User: The target is BH2595, a protein from Bacillaceae. What is the site like for this nanobody?

Target sequence: MDLDLVWTDFLRELRSQDKIENLSSRTYSGFPFLYVKTPLSRNELEHLLKEAAGLVMKGKQLHADLVYVRTSAQTYVYRVRFYVPLRKMFCCGNGCIDCIRFST

Starting nanobody: EVQLVESGGGVVQPGGSLRLSCAASGFTISNSDLYWYRQAAGIERELIASILISGSTYYVDSVKGRFTISRDNSENTMYLQMNSLRAEDTGLYYCASLYFYYDDDRLRIHLYWGQGTLVTVSS

A model of the two together, with the target as the first chain:
Amino acid sequence: MDLDLVWTDFLRELRSQDKIENLSSRTYSGFPFLYVKTPLSRNELEHLLKEAAGLVMKGKQLHADLVYVRTSAQTYVYRVRFYVPLRKMFCCGNGCIDCIRFST
Amino acid sequence: EVQLVESGGGVVQPGGSLRLSCAASGFTISNSDLYWYRQAAGIERELIASILISGSTYYVDSVKGRFTISRDNSENTMYLQMNSLRAEDTGLYYCASLYFYYDDDRLRIHLYWGQGTLVTVSS
């Protein structure tokens, strides 16, 4: 699983959207922050964010967190993280998706 | 605990039908995009059908017209009706759920997988 590729694909999906005027990201204290300049409402933008995240996550063993931080001058700021949910090192016998046998 | 459990796999003859079920626990499928994948021997897992929260569906060309994905939110269960089965449909069938929920201002997106149910189409 290449999380840098997932991140790159996520940004590419967002940049393809007509209504996104500017898109950048920066990392602070180990967390990527996404800056999106757009005339869209927060609800409309979050719909696009969900769709883009879902597309790049499909077929992979991933979770994601997207946290709204603020909006200033039509620029929305989100903290965005994609991660592998490897909470269990050993299979619990229930066939949970996060069992070690799915980590290969 | 979050769990997806597939059932309904088995051995059928070509032209036969099976109905797969995917029962979810620990979360509600009403807030999920849902998927069926299959994996034939020696091949990577392939997406074959999806049903989004909106109700929109997708099918890969090889199953279109033969397979129908559906969901029953009241039973927290997704289904795959498979008709006109062919030998090339043989494989391990997985359900997956892309679950969306808010925790305050945090949008969480979790992709859950089942263990798989085996479908064998042979004479």

Expert: The site combines a target helix carrying Lys50, Gly54 and Met57, a loop from Lys58 to Gln61, and a strand from Leu62 to Tyr68. The binder's CDR3 pairs with that strand, backbone to backbone, and rests side chains against the helix. All structures and binding outcomes here are predictions, with no measurements behind them. Numbering runs sequentially along each chain, not by an antibody scheme.

User: The first step mutates binder tyrosine 35 to glycine in CDR1 and phenylalanine 100 to tyrosine in CDR3. The originals touch target Lys58 and Lys50, respectively. Does the nanobody bind better?

Expert: No, it is predicted to bind worse than the starting design, our reference until something beats it. No reliable pose emerges, and the two mutations' effects cannot be separated.

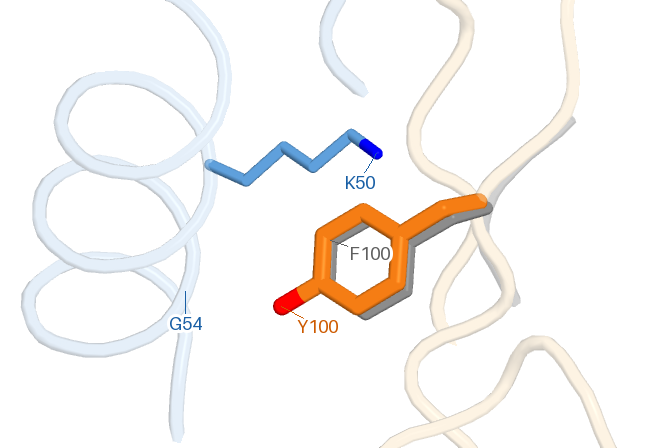
Phenylalanine 100 to tyrosine near target Lys50 and Gly54, with the old side chain gray, the new one orange and target residues blue. Throughout, dashed lines are the polar contacts of just the one model drawn; only those that persist from model to model count as bonds in the text.

User: Does tyrosine 35 to alanine alone, at that Lys58 contact, give better affinity than the reference has?

Expert: No, poorer predicted affinity, and the binder's placement is uncertain. A methyl group probably cannot replace a ring lying against the target lysine's long side chain.

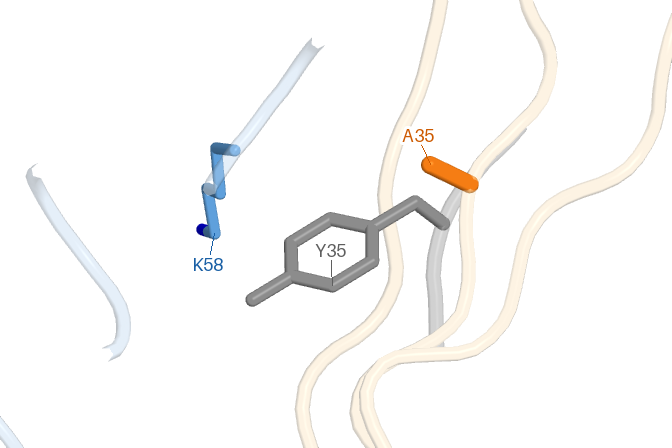
Tyrosine 35 to alanine, beside target Lys58.

User: Binder Leu98 in CDR3 rests on target Gly54 and Met57. What is your verdict on leucine 98 to valine?

Expert: Unfavourable; predicted binding goes down. There is no dependable pose, but valine may be too short to reach the helix surface that glycine leaves open.

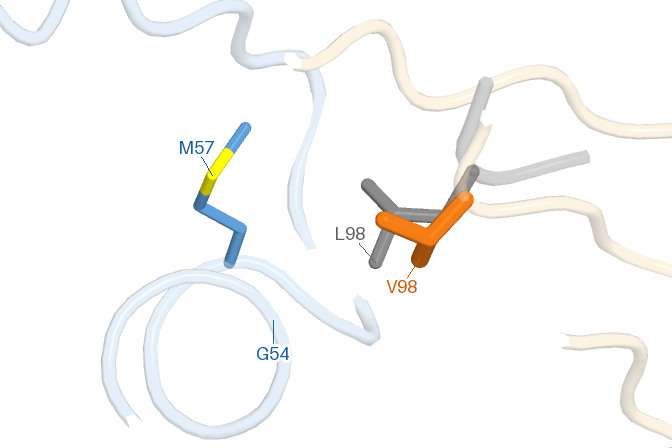
Leucine 98 to valine, with target Gly54 and Met57.

User: Binder Arg106 in CDR3 lies against target Val67 and forms a salt bridge with Asp65, close to the like charge of Arg79. Does arginine 106 to tyrosine improve recognition?

Expert: No; predicted recognition is about the same, so arginine stays. Tyrosine still touches Asp65 and Val67, and hydrogen-bonds to Arg79. That bond and the relief of repulsion may offset the lost salt bridge.

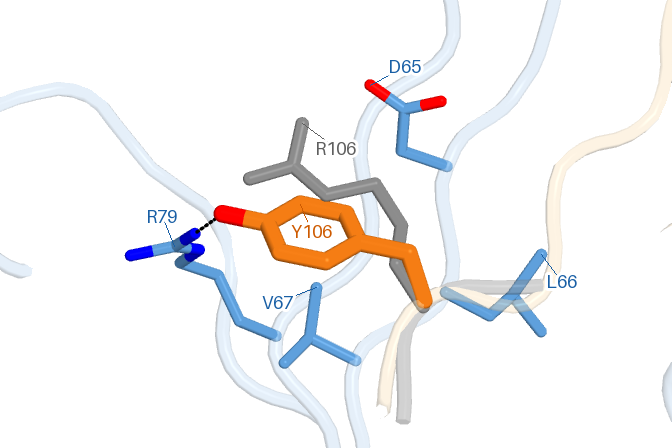
Arginine 106 to tyrosine, among target Asp65, Val67 and Arg79.

User: True or false: leucine 98 to serine, at the contact with target Gly54 and Met57, makes binding less tight.

Expert: True, it is predicted to bind less tightly, with no well-defined pose. Like valine, small polar serine probably covers too little of this nonpolar patch.

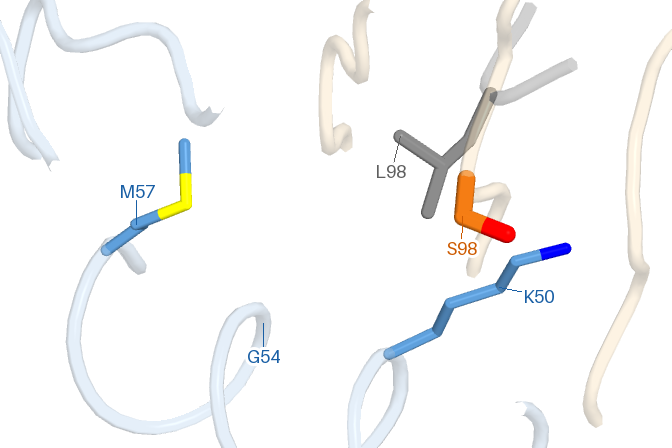
Leucine 98 to serine, near target Lys50, Gly54 and Met57.

User: Binder His110 in CDR3 touches target His63 and hydrogen-bonds to it. Tighter or looser after histidine 110 to phenylalanine?

Expert: Tighter, by prediction, and this becomes the reference. Phenylalanine lies against His63 without the hydrogen bond, suggesting that ring packing matters more here. Elsewhere, binder Asp105 gains contact with target Tyr68, while binder Tyr37 leaves target Gly59 and binder Tyr102 loses its hydrogen bond to target Glu46.

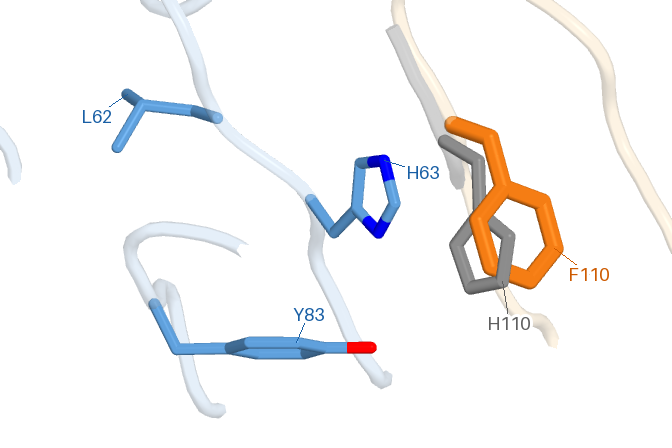
Histidine 110 to phenylalanine, with target Leu62, His63 and Tyr83.

User: Binder Ile109 in CDR3 sits against target Met57, Ala64 and Leu66, pairing its backbone with Ala64. Is binding better with isoleucine 109 to glutamate?

Expert: No, the prediction is far worse, and no trustworthy pose remains. Burying a charge in the hydrophobic space between helix and strand is probably costly.

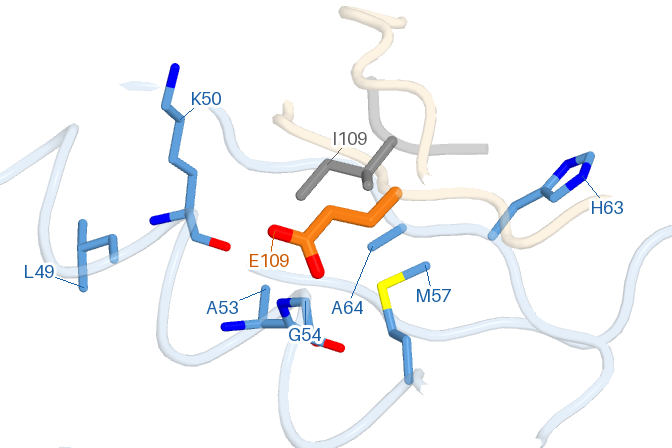
Isoleucine 109 to glutamate, laid onto the earlier design's pose, near target Ala53, Met57 and Ala64.

User: In CDR3, binder Asp105 forms a salt bridge with target Arg42 and contacts Tyr68, while binder Leu111 touches target Met57 and Lys58. Do aspartate 105 to asparagine and leucine 111 to phenylalanine give better affinity?

Expert: Yes, far better predicted affinity, and both join Phe110 in the reference. Asn105 hydrogen-bonds to Arg42 and keeps its packing and backbone bond with Tyr68. Phe111 spreads over target Lys58, Gly59 and Lys60, retaining a backbone bond to Leu62. Binder Leu107 regains contact with target Lys50, while framework Trp113 loses its hydrogen bond to target Lys60. Fuller coverage of the loop may help, but neither mutation can be credited alone.

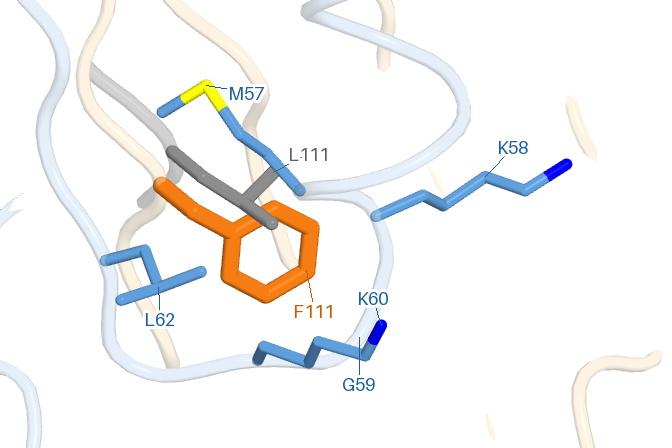
Leucine 111 to phenylalanine, beside target Met57, Lys58, Gly59 and Lys60.

User: How do you judge asparagine 105 to glutamine with isoleucine 109 to valine? The asparagine contacts target Arg42 and Tyr68, the isoleucine Met57 and Leu66.

Expert: Very unfavourable; computed binding drops sharply and the pose shifts. Gln105 keeps only its backbone bond to Tyr68, and Val109 no longer reaches Leu66. The salt bridge to target Asp65 passes from binder Arg106 to Arg108. Either change in length could be responsible.

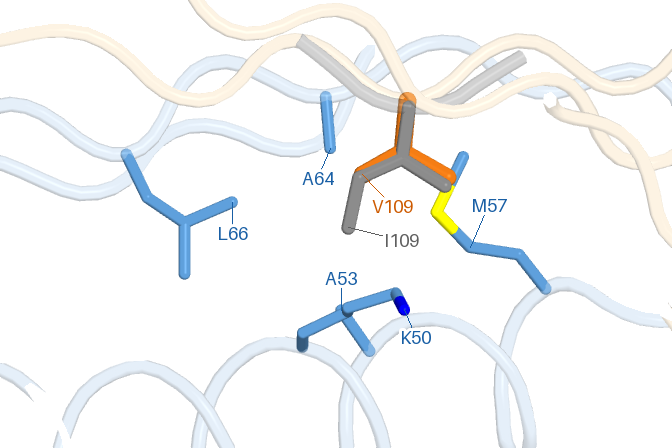
Isoleucine 109 to valine, with target Met57, Ala64 and Leu66.

User: In CDR3, binder Tyr102 grazes target Lys50, and binder Phe110 rests on target His63. Do tyrosine 102 to proline and phenylalanine 110 to tyrosine improve recognition?

Expert: No, predicted recognition worsens. Pro102 makes no lasting contact, while Tyr110 stays on His63. Some contacts appear elsewhere, but binder Asn105 and Ile109 lose their packing against target Tyr68 and Leu66, respectively. Proline may distort CDR3, though the added hydroxyl could also matter.

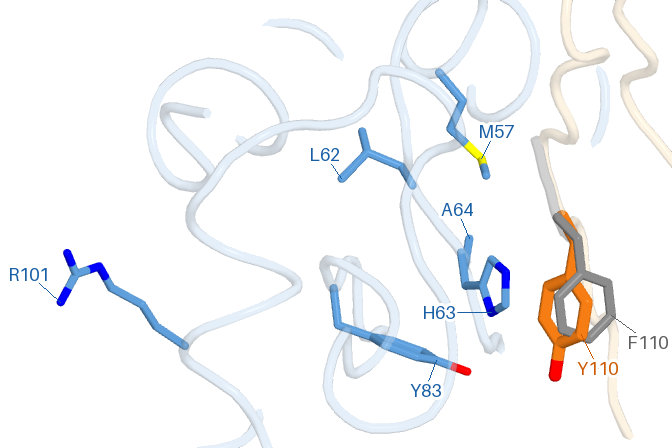
Phenylalanine 110 to tyrosine, near target Leu62, His63 and Tyr83.

User: True or false: tyrosine 35 to histidine, where the binder meets target Lys58, binds less tightly than the reference.

Expert: True, modelled binding is weaker. Histidine still touches Lys58, so the contacts do not explain the loss.

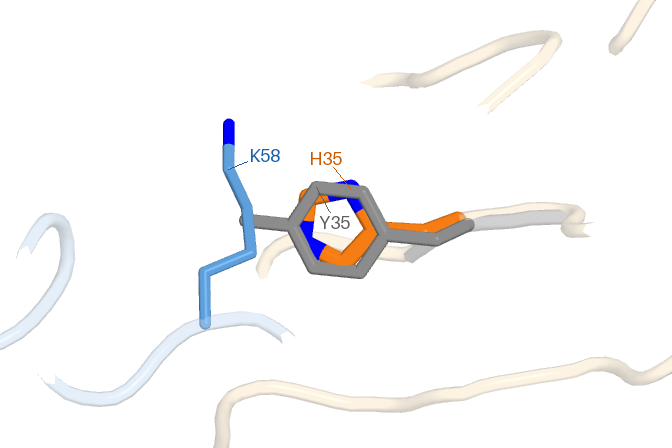
Tyrosine 35 to histidine, beside target Lys58.

User: Tighter or looser after isoleucine 109 to tryptophan, at the contact with target Met57 and Leu66?

Expert: Far looser, as predicted, without a credible pose. Tryptophan is hydrophobic but probably too bulky for this space.

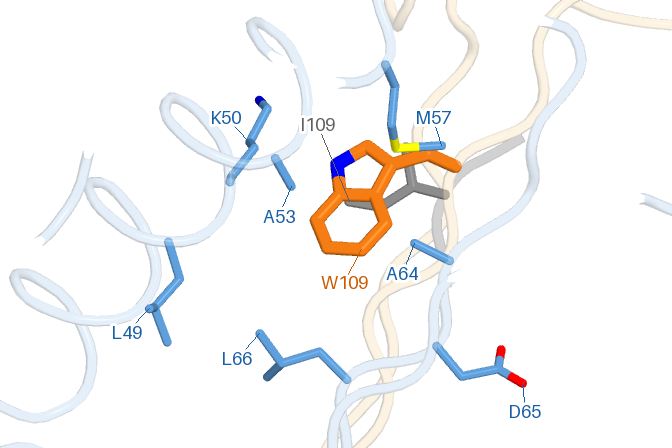
Isoleucine 109 to tryptophan, among target Ala53, Met57, Ala64 and Leu66.

User: This step pairs asparagine 105 to phenylalanine, at target Arg42 and Tyr68, with phenylalanine 110 to serine, at target His63. Does it bind better?

Expert: No, predicted binding is far worse. Phe105 only brushes target Leu66 and Tyr68, losing the asparagine's hydrogen bonds. Ser110 touches and hydrogen-bonds to His63, and binder Arg108 and Tyr112 gain contacts with target Asp65 and His63, respectively. These apparently cannot make up for the bonds lost at 105, the ring lost at 110, or both.

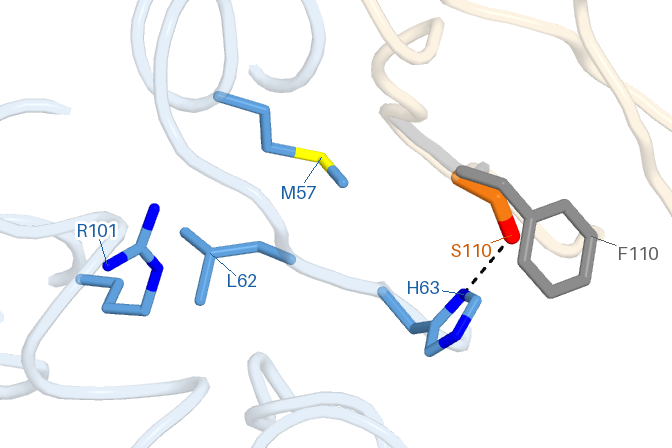
Phenylalanine 110 to serine, with target Leu62 and His63.

User: Binder Leu98 now rests on target Gly54, while binder Arg108 skims target Ala64, Asp65 and Tyr83. Do leucine 98 to tyrosine and arginine 108 to aspartate raise affinity?

Expert: No, expected affinity is far poorer, and the binder cannot be placed reliably. Tyrosine might crowd the helix, or aspartate might repel Asp65.

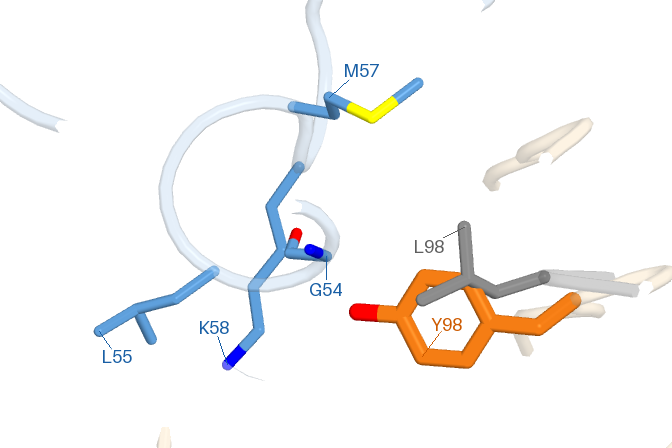
Leucine 98 to tyrosine, near target Gly54, Leu55, Met57 and Lys58.

User: What verdict would you give isoleucine 109 to threonine, again at target Met57 and Leu66?

Expert: Strongly unfavourable; predicted binding falls steeply, with no convincing pose. Threonine branches like isoleucine, but is probably too short and polar for these neighbours.

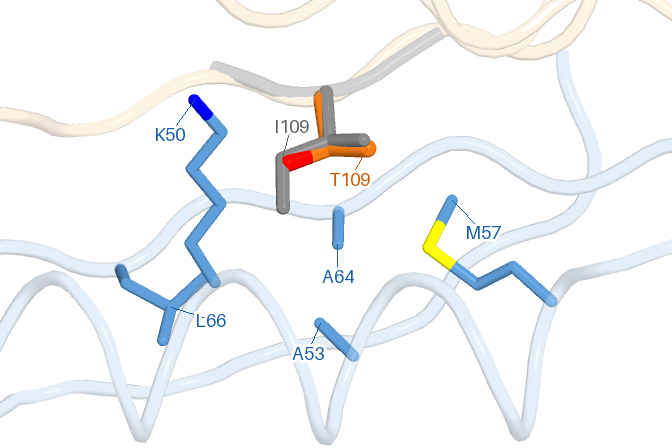
Isoleucine 109 to threonine, with target Met57, Ala64 and Leu66.

User: Binder Tyr35 lies against target Lys58, and Tyr112 in CDR3 lightly contacts target His63. Do tyrosine 35 to glutamate and tyrosine 112 to arginine improve recognition?

Expert: No, predicted recognition worsens greatly. Glu35 keeps the Lys58 contact and adds a salt bridge, but Arg112 finds no stable partner, and binder Arg106 loses packing against target Asp65. Losing either ring may contribute; the new salt bridge does not rescue the pair.

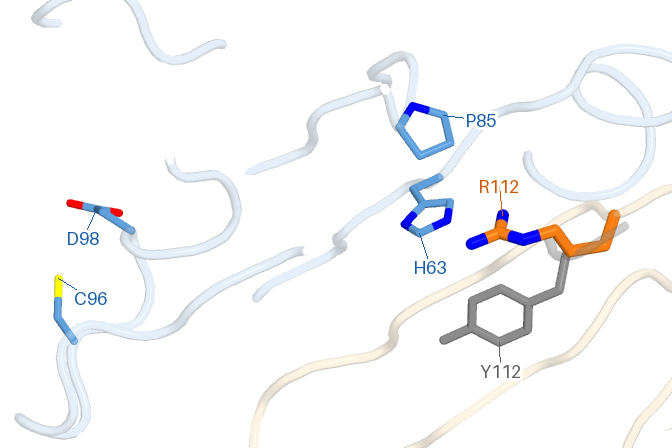
Tyrosine 112 to arginine, near target His63, Pro85, Cys96 and Asp98.

User: Which design comes out best overall?

Expert: The one carrying histidine 110 to phenylalanine, aspartate 105 to asparagine and leucine 111 to phenylalanine. It is predicted to bind far better than the start, with moderate confidence in its interface.

Final sequence: EVQLVESGGGVVQPGGSLRLSCAASGFTISNSDLYWYRQAAGIERELIASILISGSTYYVDSVKGRFTISRDNSENTMYLQMNSLRAEDTGLYYCASLYFYYDDNRLRIFFYWGQGTLVTVSS

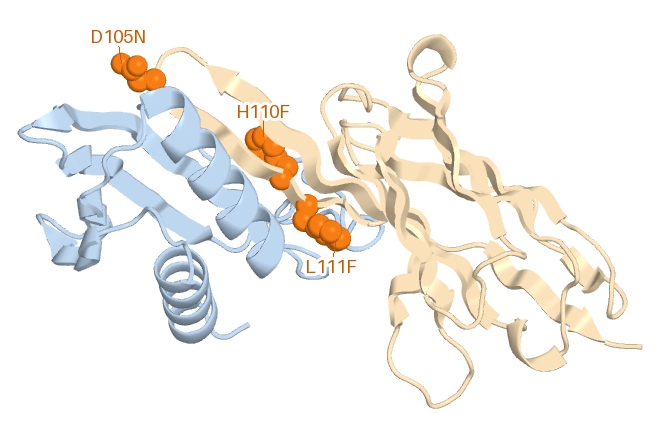
The final complex, with the target pale blue, the binder pale orange and side chains that differ from the start as orange spheres.

User: What does this target want from a binder?

Expert: The predictions favour a CDR3 that pairs with the target strand, with backbone bonds from binder positions 105, 107, 109 and 111 to target Tyr68, Leu66, Ala64 and Leu62. Between strand and helix they favour medium-sized aliphatic side chains, above all binder Ile109, with Leu107 alongside and Leu98 over target Gly54.

They also favour binder Phe110 against target His63 and binder Tyr35 against target Lys58. Binder Asn105, a neutral partner for target Arg42, and binder Phe111, covering the loop, are supported as a pair. Position 106 accepts arginine or tyrosine.

They argue against charged, polar or oversized residues at 109, smaller ones at 98, and replacing the tyrosine at 35. An added hydrogen bond or salt bridge is not, by itself, a reason to expect tighter binding.